A surface of exposed methionine, valine, isoleucine and proline side chains offers few hydrogen bonds, so a binder has to cover it largely by matching its shape. That is the problem at this site on a PAAR motif protein from Pseudomonadota, where hydrophobic strands are bordered by loops bearing a few charges.

Target sequence: MGDFVVATGDLVIFEPTFGNRTLLAPAQAVLAGTGRFMVNGKPGCVISDLAKVVVPGVPYMAGNFSVPGVGMIQLVMAGPDQSAHKVLSGPPVLIKGSECQAMFIPTAPATDPTSGVPDPTVGVPTPGKGRFMVTQVKVTAN

Starting minibinder, 89 residues: GEGESEEEKQERFARRFAERWAPYRAELYRRAAERSGAEGEDDLRYDDEDDEDGRVRIDAALAPNLEEYIDEIFAYHRDLARELLAELA

Computed backbone of the complex, before any changes:
């Protein structure tokens, strides 16, 4: 079913749980669309714009590794209800929907405070979710 | 370079990662489109004055997603992260 079009300047907000990892601060990113159409004077987004979104420098912990490490979020793809099926601008037009697929990749390990052992999963991505926060409630697409 | 803050290292890692991921991502979309048989896509526009003349009908097959490649994407990201982490000094 149709939903609000996502456009340049809208936000993606990431849920704090990425598999066994918990992000220690709210994580978000500003979207930049490459659609060949405008929404309130700003370029609309298409589904391929998501995979360009990266948030570096995000602190995390994982289970017993509670001394924070750092990693990055990479947005991967839109969810099934976030792609308009009747309107394209190259790739399908991005709509708000429910949630999109992201991943988190530790780049500096969290540490177990008791043993001093670092998280051995540095560089191993785990899945997580994002949700769009749209700045307009007028333009929709199916 | 030398004297780089931790924040600068993380930003450099993310930039290098994005540079490598972008062409691979484009290749995945190309493969997905070829597998679905989608060719010759045209842009659509939204037109609030439109009738049938102002809209283009779209085959669903022209809108590939990467869901079937999700395991490959995660493996690629793991391998790339390992390579780039070895370059962080």
């Amino acid at each position: 079913m149709g939903d609000f079009v996502v456009a340049t300047g809208d936000l993606v907000i990431f849920e704090p749980t990425f598999g066994n990892r918990t992000l220690l601060a709210p994580a978000q990113a500003v979207l930049a669309g490459t659609g060949r159409f405008m929404v309130n004077g700003k370029p609309g987004c298409v589904i391929s714009d998501l995979a360009k979104v990266v948030v570096p420098g995000v602190p995390y912990m994982a289970g017993n590794f509670s001394v924070p490490g750092v990693g990055m979020i990479q947005l991967v793809m839109a969810g099934p209800d976030q792609s308009a099926h009747k309107v394209l601008s190259g790739p399908p037009v991005l709509i708000k929907g429910s949630e999109c697929q992201a991943m988190f990749i530790p780049t500096a390990p969290a540490t177990d405070p008791t043993s001093g052992v670092p998280d051995p999963t540095v560089g191993v991505p785990t899945p997580g979710k994002g949700r769009f926060m749209v700045t307009q409630v007028k333009v929709t697409a199916n | 370079g030398e004297g780089e803050s931790e924040e600068e290292k993380q930003e450099r890692f993310a930039r290098r990662f994005a540079e490598r991921w972008a062409p691979y991502r484009a290749e995945l979309y190309r493969r997905a489109a070829e597998r679905s048989g989608a060719e010759g896509e045209d842009d659509l526009r939204y037109d609030d004055e439109d009738d049938e003349d102002g809209r283009v009908r779209i085959d669903a097959a022209l809108a590939p997603n990467l869901e079937e490649y999700i395991d490959e994407i995660f493996a690629y990201h793991r391998d790339l992260a390992r390579e780039l982490l070895a370059e962080l000094a």

All structures and binding changes here are computed rather than measured, reflecting how a structure prediction model rates each variant's interface.

The starting design is the first incumbent. Its helix 1 lays F13 and F17 against target M72, while helix 2 puts F74 and H77 on target M103. The long loop between them reaches target L88. Every mutation is in the binder.

Trial 1 makes R25Y, A38Y, G40E and V56E, and the change is predicted to help binding. In helix 1, Y25 gives up the arginine's hydrogen bond to the backbone of target A51 but covers both A51 and S48. In the loop, Y38 grazes target L88 and P92, E40 meets target G90, and E56 finds no lasting partner. The binder shifts, bringing its A14 and A18 onto target V54. Broader coverage may explain the gain, though no single mutation can claim it. All four carry forward.

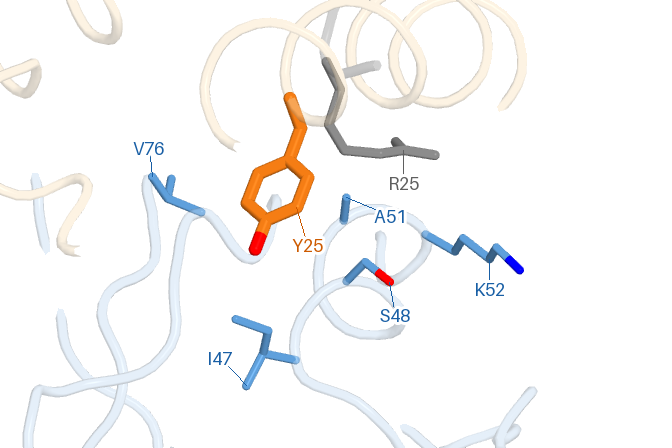
R25Y near target I47, S48, A51, K52 and V76, with the old side chain gray, the new one orange and target residues blue. These views use one predicted model apiece and draw its polar contacts as dashes; the discussion ignores those that don't recur across predictions.

Carrying Y25I, Y38A, A61E and H77F in trial 2, the binder is greatly impaired in predicted binding. It cannot be placed reliably, so only the old contacts offer clues. Y25 covers target S48 and A51, and H77 lies against target M103, I105 and P125; disturbing either fit could be costly.

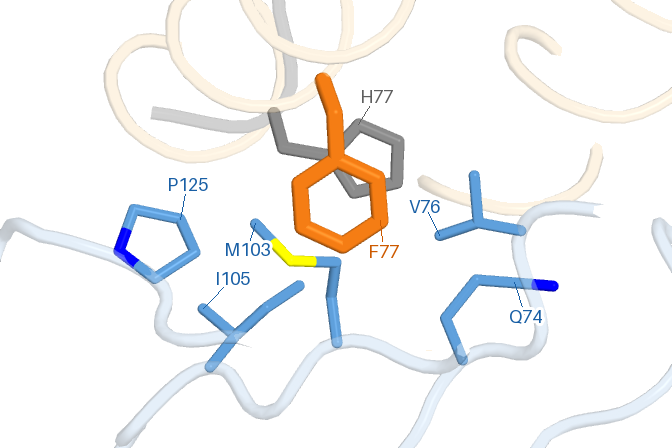
H77F beside target Q74, V76, M103, I105 and P125.

Taken alone, the E67D variant of trial 3 is expected to bind less tightly than the incumbent. Either acid at this loop position only brushes target M77. Elsewhere, binder H77 loses target P125 and binder W21 gains a hydrogen bond to the backbone of target A51. These contacts do not clearly explain the decline.

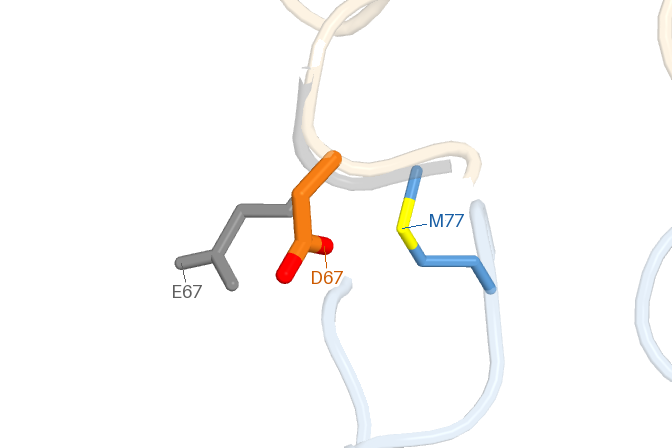
E67D next to target M77.

In trial 4, F13Y, D42Q, D43F and F74V together hurt predicted binding badly, leaving the binder's position uncertain. In the incumbent, F13 rests on target M72 and T107, and F74 on target M103 and P127. An added hydroxyl at 13 or the shorter valine at 74 might spoil that packing, but the loop mutations could contribute too.

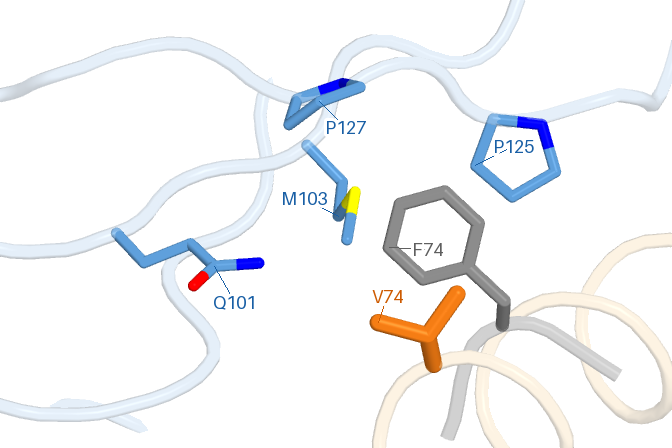
F74V among target Q101, M103, P125 and P127.

With F17R and F74P, trial 5 is modelled as far weaker than the incumbent and has no dependable placement. Arginine brings charge to where F17 covers target M72, Q74 and I105. Proline removes a ring from target M103 and probably distorts helix 2, since it cannot donate a backbone hydrogen bond.

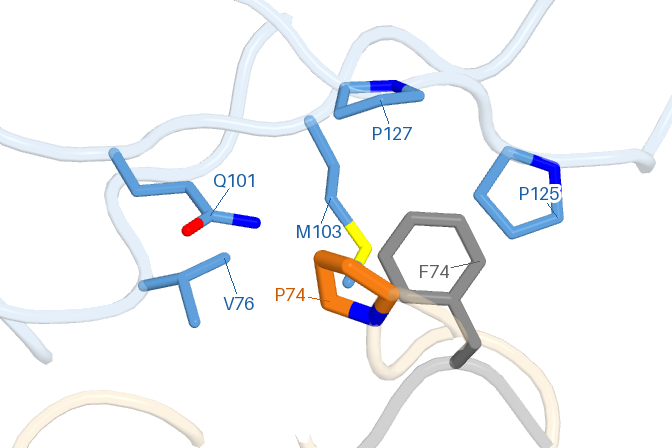
F74P, laid onto the earlier design's pose, with target V76, Q101, M103, P125 and P127.

The F13N and D59Q variant of trial 6 is expected to bind much less tightly, and its contacts cannot be assigned. Small, polar asparagine seems a poor substitute for a ring on target M72. Loop residue D59 sits against target K86, so removing its charge may also cost some attraction.

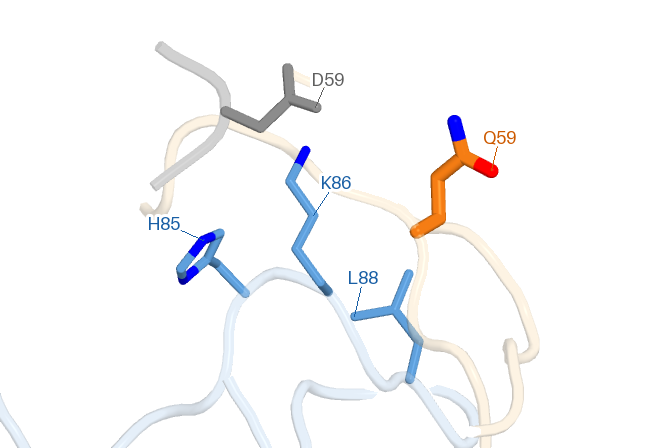
D59Q, laid onto the earlier design's pose, with target H85, K86 and L88.

Trial 7 combines Y38N, R45I, R55E and L66G, which hurt predicted binding. E55 gains a salt bridge to target K86 and I45 skims target V87. However, N38 loses the light contact with target L88 and P92, and G66 lets go of target M77. Helix 1 also sheds contacts. The new ion pair apparently cannot repay the lost packing.

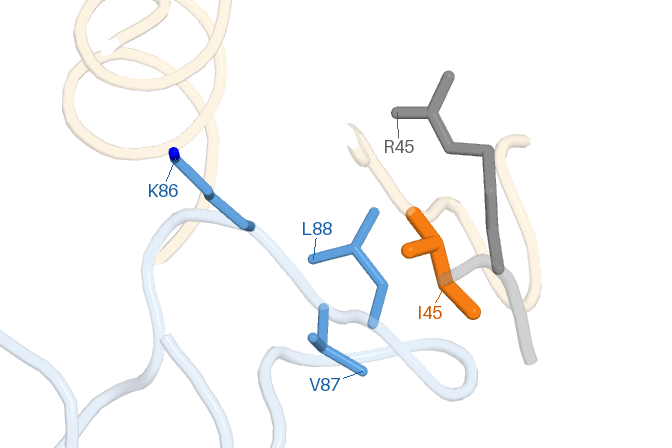
R45I alongside target K86, V87 and L88.

Carrying I70M in trial 8, the binder is improved in predicted binding. In helix 2, I70 only just reaches target M77, Q101 and M103, whereas M70 settles against M77. An unbranched, longer side chain plausibly spans the gap better, even though binder I73 and F74 lose some packing. This becomes the incumbent.

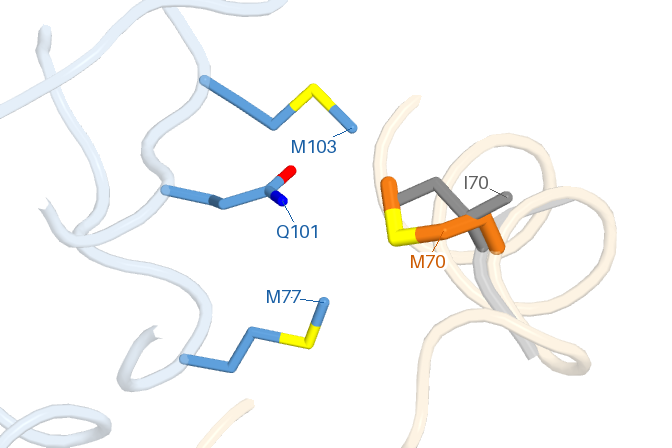
I70M facing target M77, Q101 and M103.

The D42G, D43A, E49W and L66V variant of trial 9 is expected to bind far less tightly. W49 lies on target K86 and V87, and V66 on target M77, but the binder shifts and positions 42 and 43 lose their slight contact with target R36. Removing acids near the target's basic R36 and K86 may outweigh the added nonpolar contact.

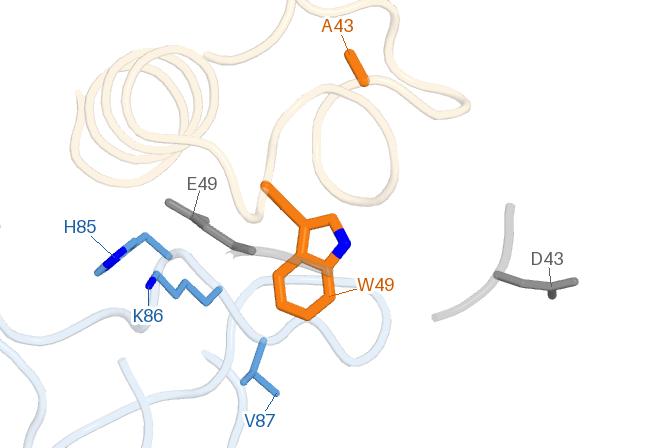
E49W and D43A with target H85, K86 and V87, the old binder laid onto the new pose.

Trial 10 brings F13L, Y25D, Y38A and L62Y, which sharply reduce predicted binding and yield no trustworthy complex. Rings disappear from target M72, A51 and L88, while a bulkier residue replaces the leucine on target H85. Aspartate would probably be costly to bury where Y25 sits, but the effects cannot be separated.

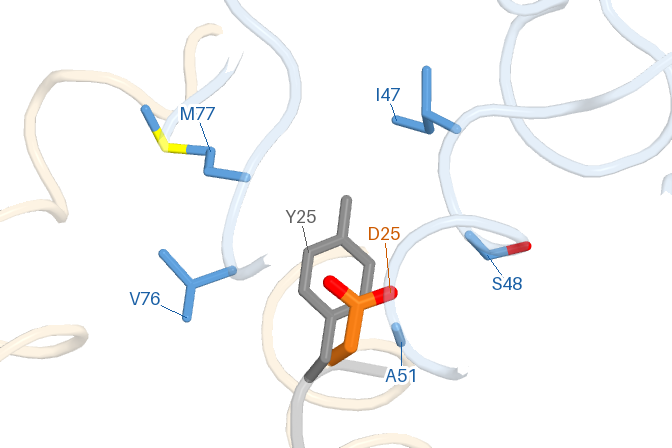
Y25D near target I47, S48, A51, V76 and M77.

With E40A and M70D in trial 11, computed binding is severely impaired and the docking is unresolved. E40 only grazes target G90 and P91, so the likelier cause is a short, charged aspartate replacing the methionine against target M77.

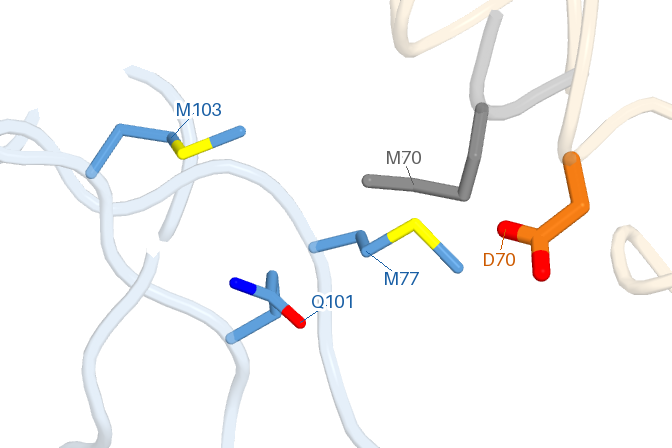
M70D facing target M77, Q101 and M103.

On its own, L44F in trial 12 is expected to bind about as tightly as the incumbent. This loop residue keeps target F37 and picks up V87, but loses both packing and a backbone hydrogen bond with target L88. The trade seems even, and L44 stays.

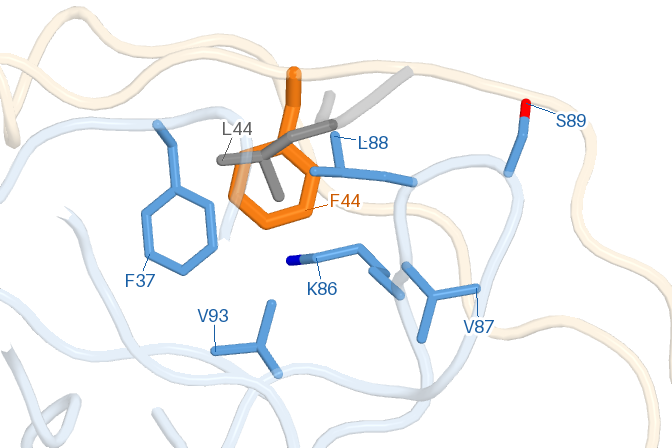
L44F among target F37, K86, V87, L88, S89 and V93.

In trial 13, F17E and A81M hurt predicted binding greatly. M81 touches the same target residues as the alanine, I105 and G123, while E17 keeps target M72 but loses Q74 and I105. The binder shifts, and its A18, W21 and A22 lose contacts too. Charge on this largely nonpolar patch may unseat helix 1, despite new backbone hydrogen bonds in the loop.

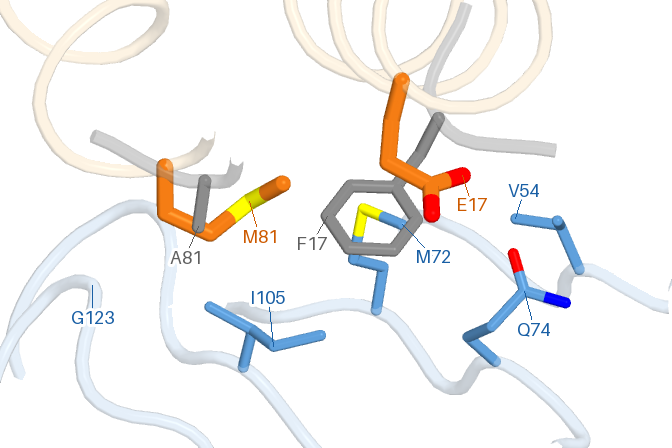
F17E and A81M with target V54, M72, Q74, I105 and G123.

Carrying M70Y in trial 14, the binder is essentially unchanged in predicted binding. Tyrosine leans on target M103 instead of M77, suggesting that a long side chain can use either methionine. The incumbent keeps M70.

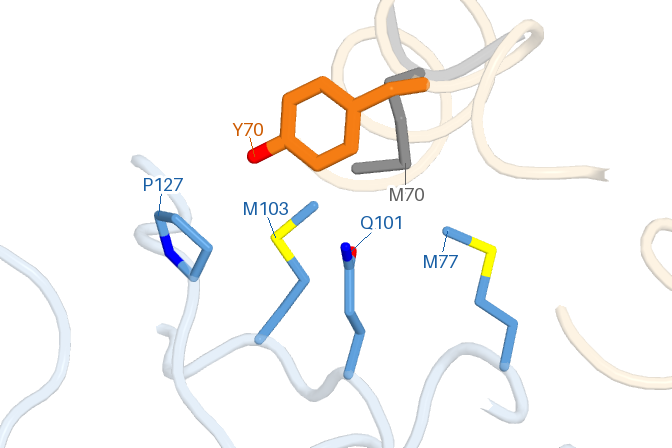
M70Y beside target M77, Q101, M103 and P127.

The F13Y, D43E, D47T and F74N variant of trial 15 is expected to bind far less tightly, with no reliable arrangement on the target. Asparagine replaces the ring on target M103 and P125, threonine removes an acid beside target K86, and the ring on target M72 gains a hydroxyl. Any of these could matter.

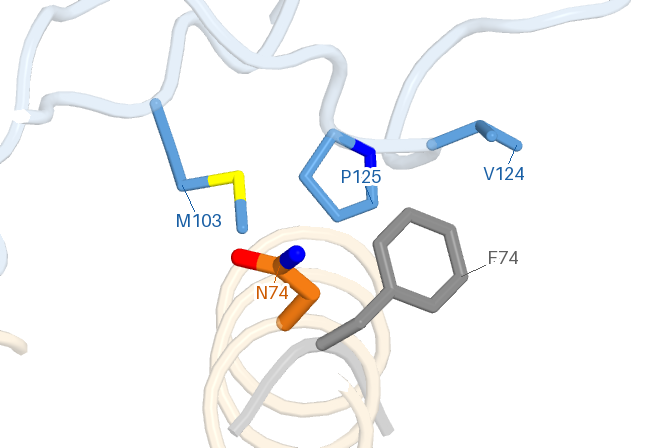
F74N, laid onto the earlier design's pose, with target M103, V124 and P125.

Trial 16 pairs D43E with L62P, and the change is predicted to help binding. E43 brushes target L88 and S89 rather than R36 and L88, and P62 gives up the leucine's contact with target H85. The gains appear elsewhere: binder R45 and D47 form backbone hydrogen bonds with target L88 and K86, respectively, and binder E40 settles on target P91. Proline may restrict the loop to a shape that suits this pairing, though neither mutation is tested alone. Both are kept.

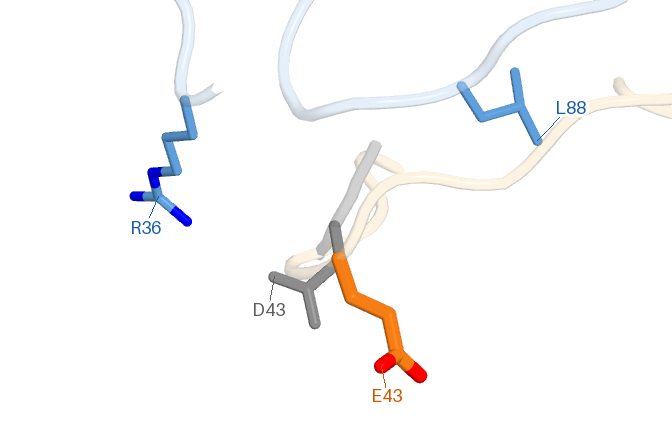
D43E near target R36 and L88.

The trial 16 design is the best overall and is predicted to bind far better than the start, with a confidently modelled interface. It carries R25Y, A38Y, G40E, D43E, V56E, L62P and I70M.

Final sequence: GEGESEEEKQERFARRFAERWAPYYAELYRRAAERSGYEEEDELRYDDEDDEDGRERIDAAPAPNLEEYMDEIFAYHRDLARELLAELA

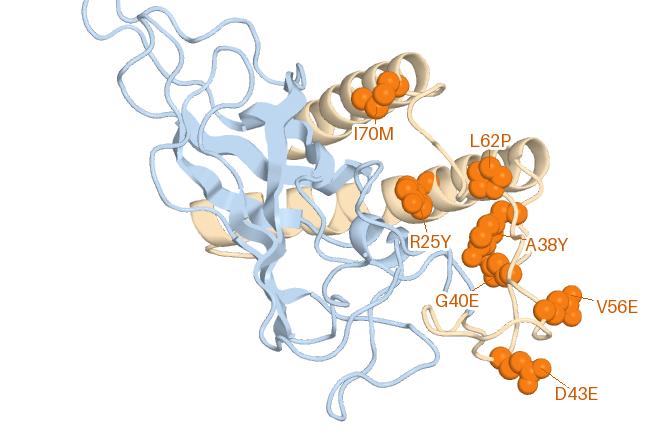
The whole final complex, with the target pale blue, the binder pale orange and side chains that differ from the start as orange spheres.

For this target, the predictions favor rings across the hydrophobic strands: binder F13 and F17 on target M72, and binder F74 and H77 on target M103. They also favor Y25 over target S48 and A51, and Y38 by target L88 and P92, although the evidence for all these rings comes from combined mutations. Single mutations support a long, uncharged residue at binder position 70, either methionine or tyrosine. The favored loop pairs its backbone with target K86, L88 and G90 and keeps acids near target R36 and K86. What the predictions disfavor is charge at binder 17 or 70, replacing the phenylalanines at 13 and 74, and adding loop contacts at the expense of existing ones.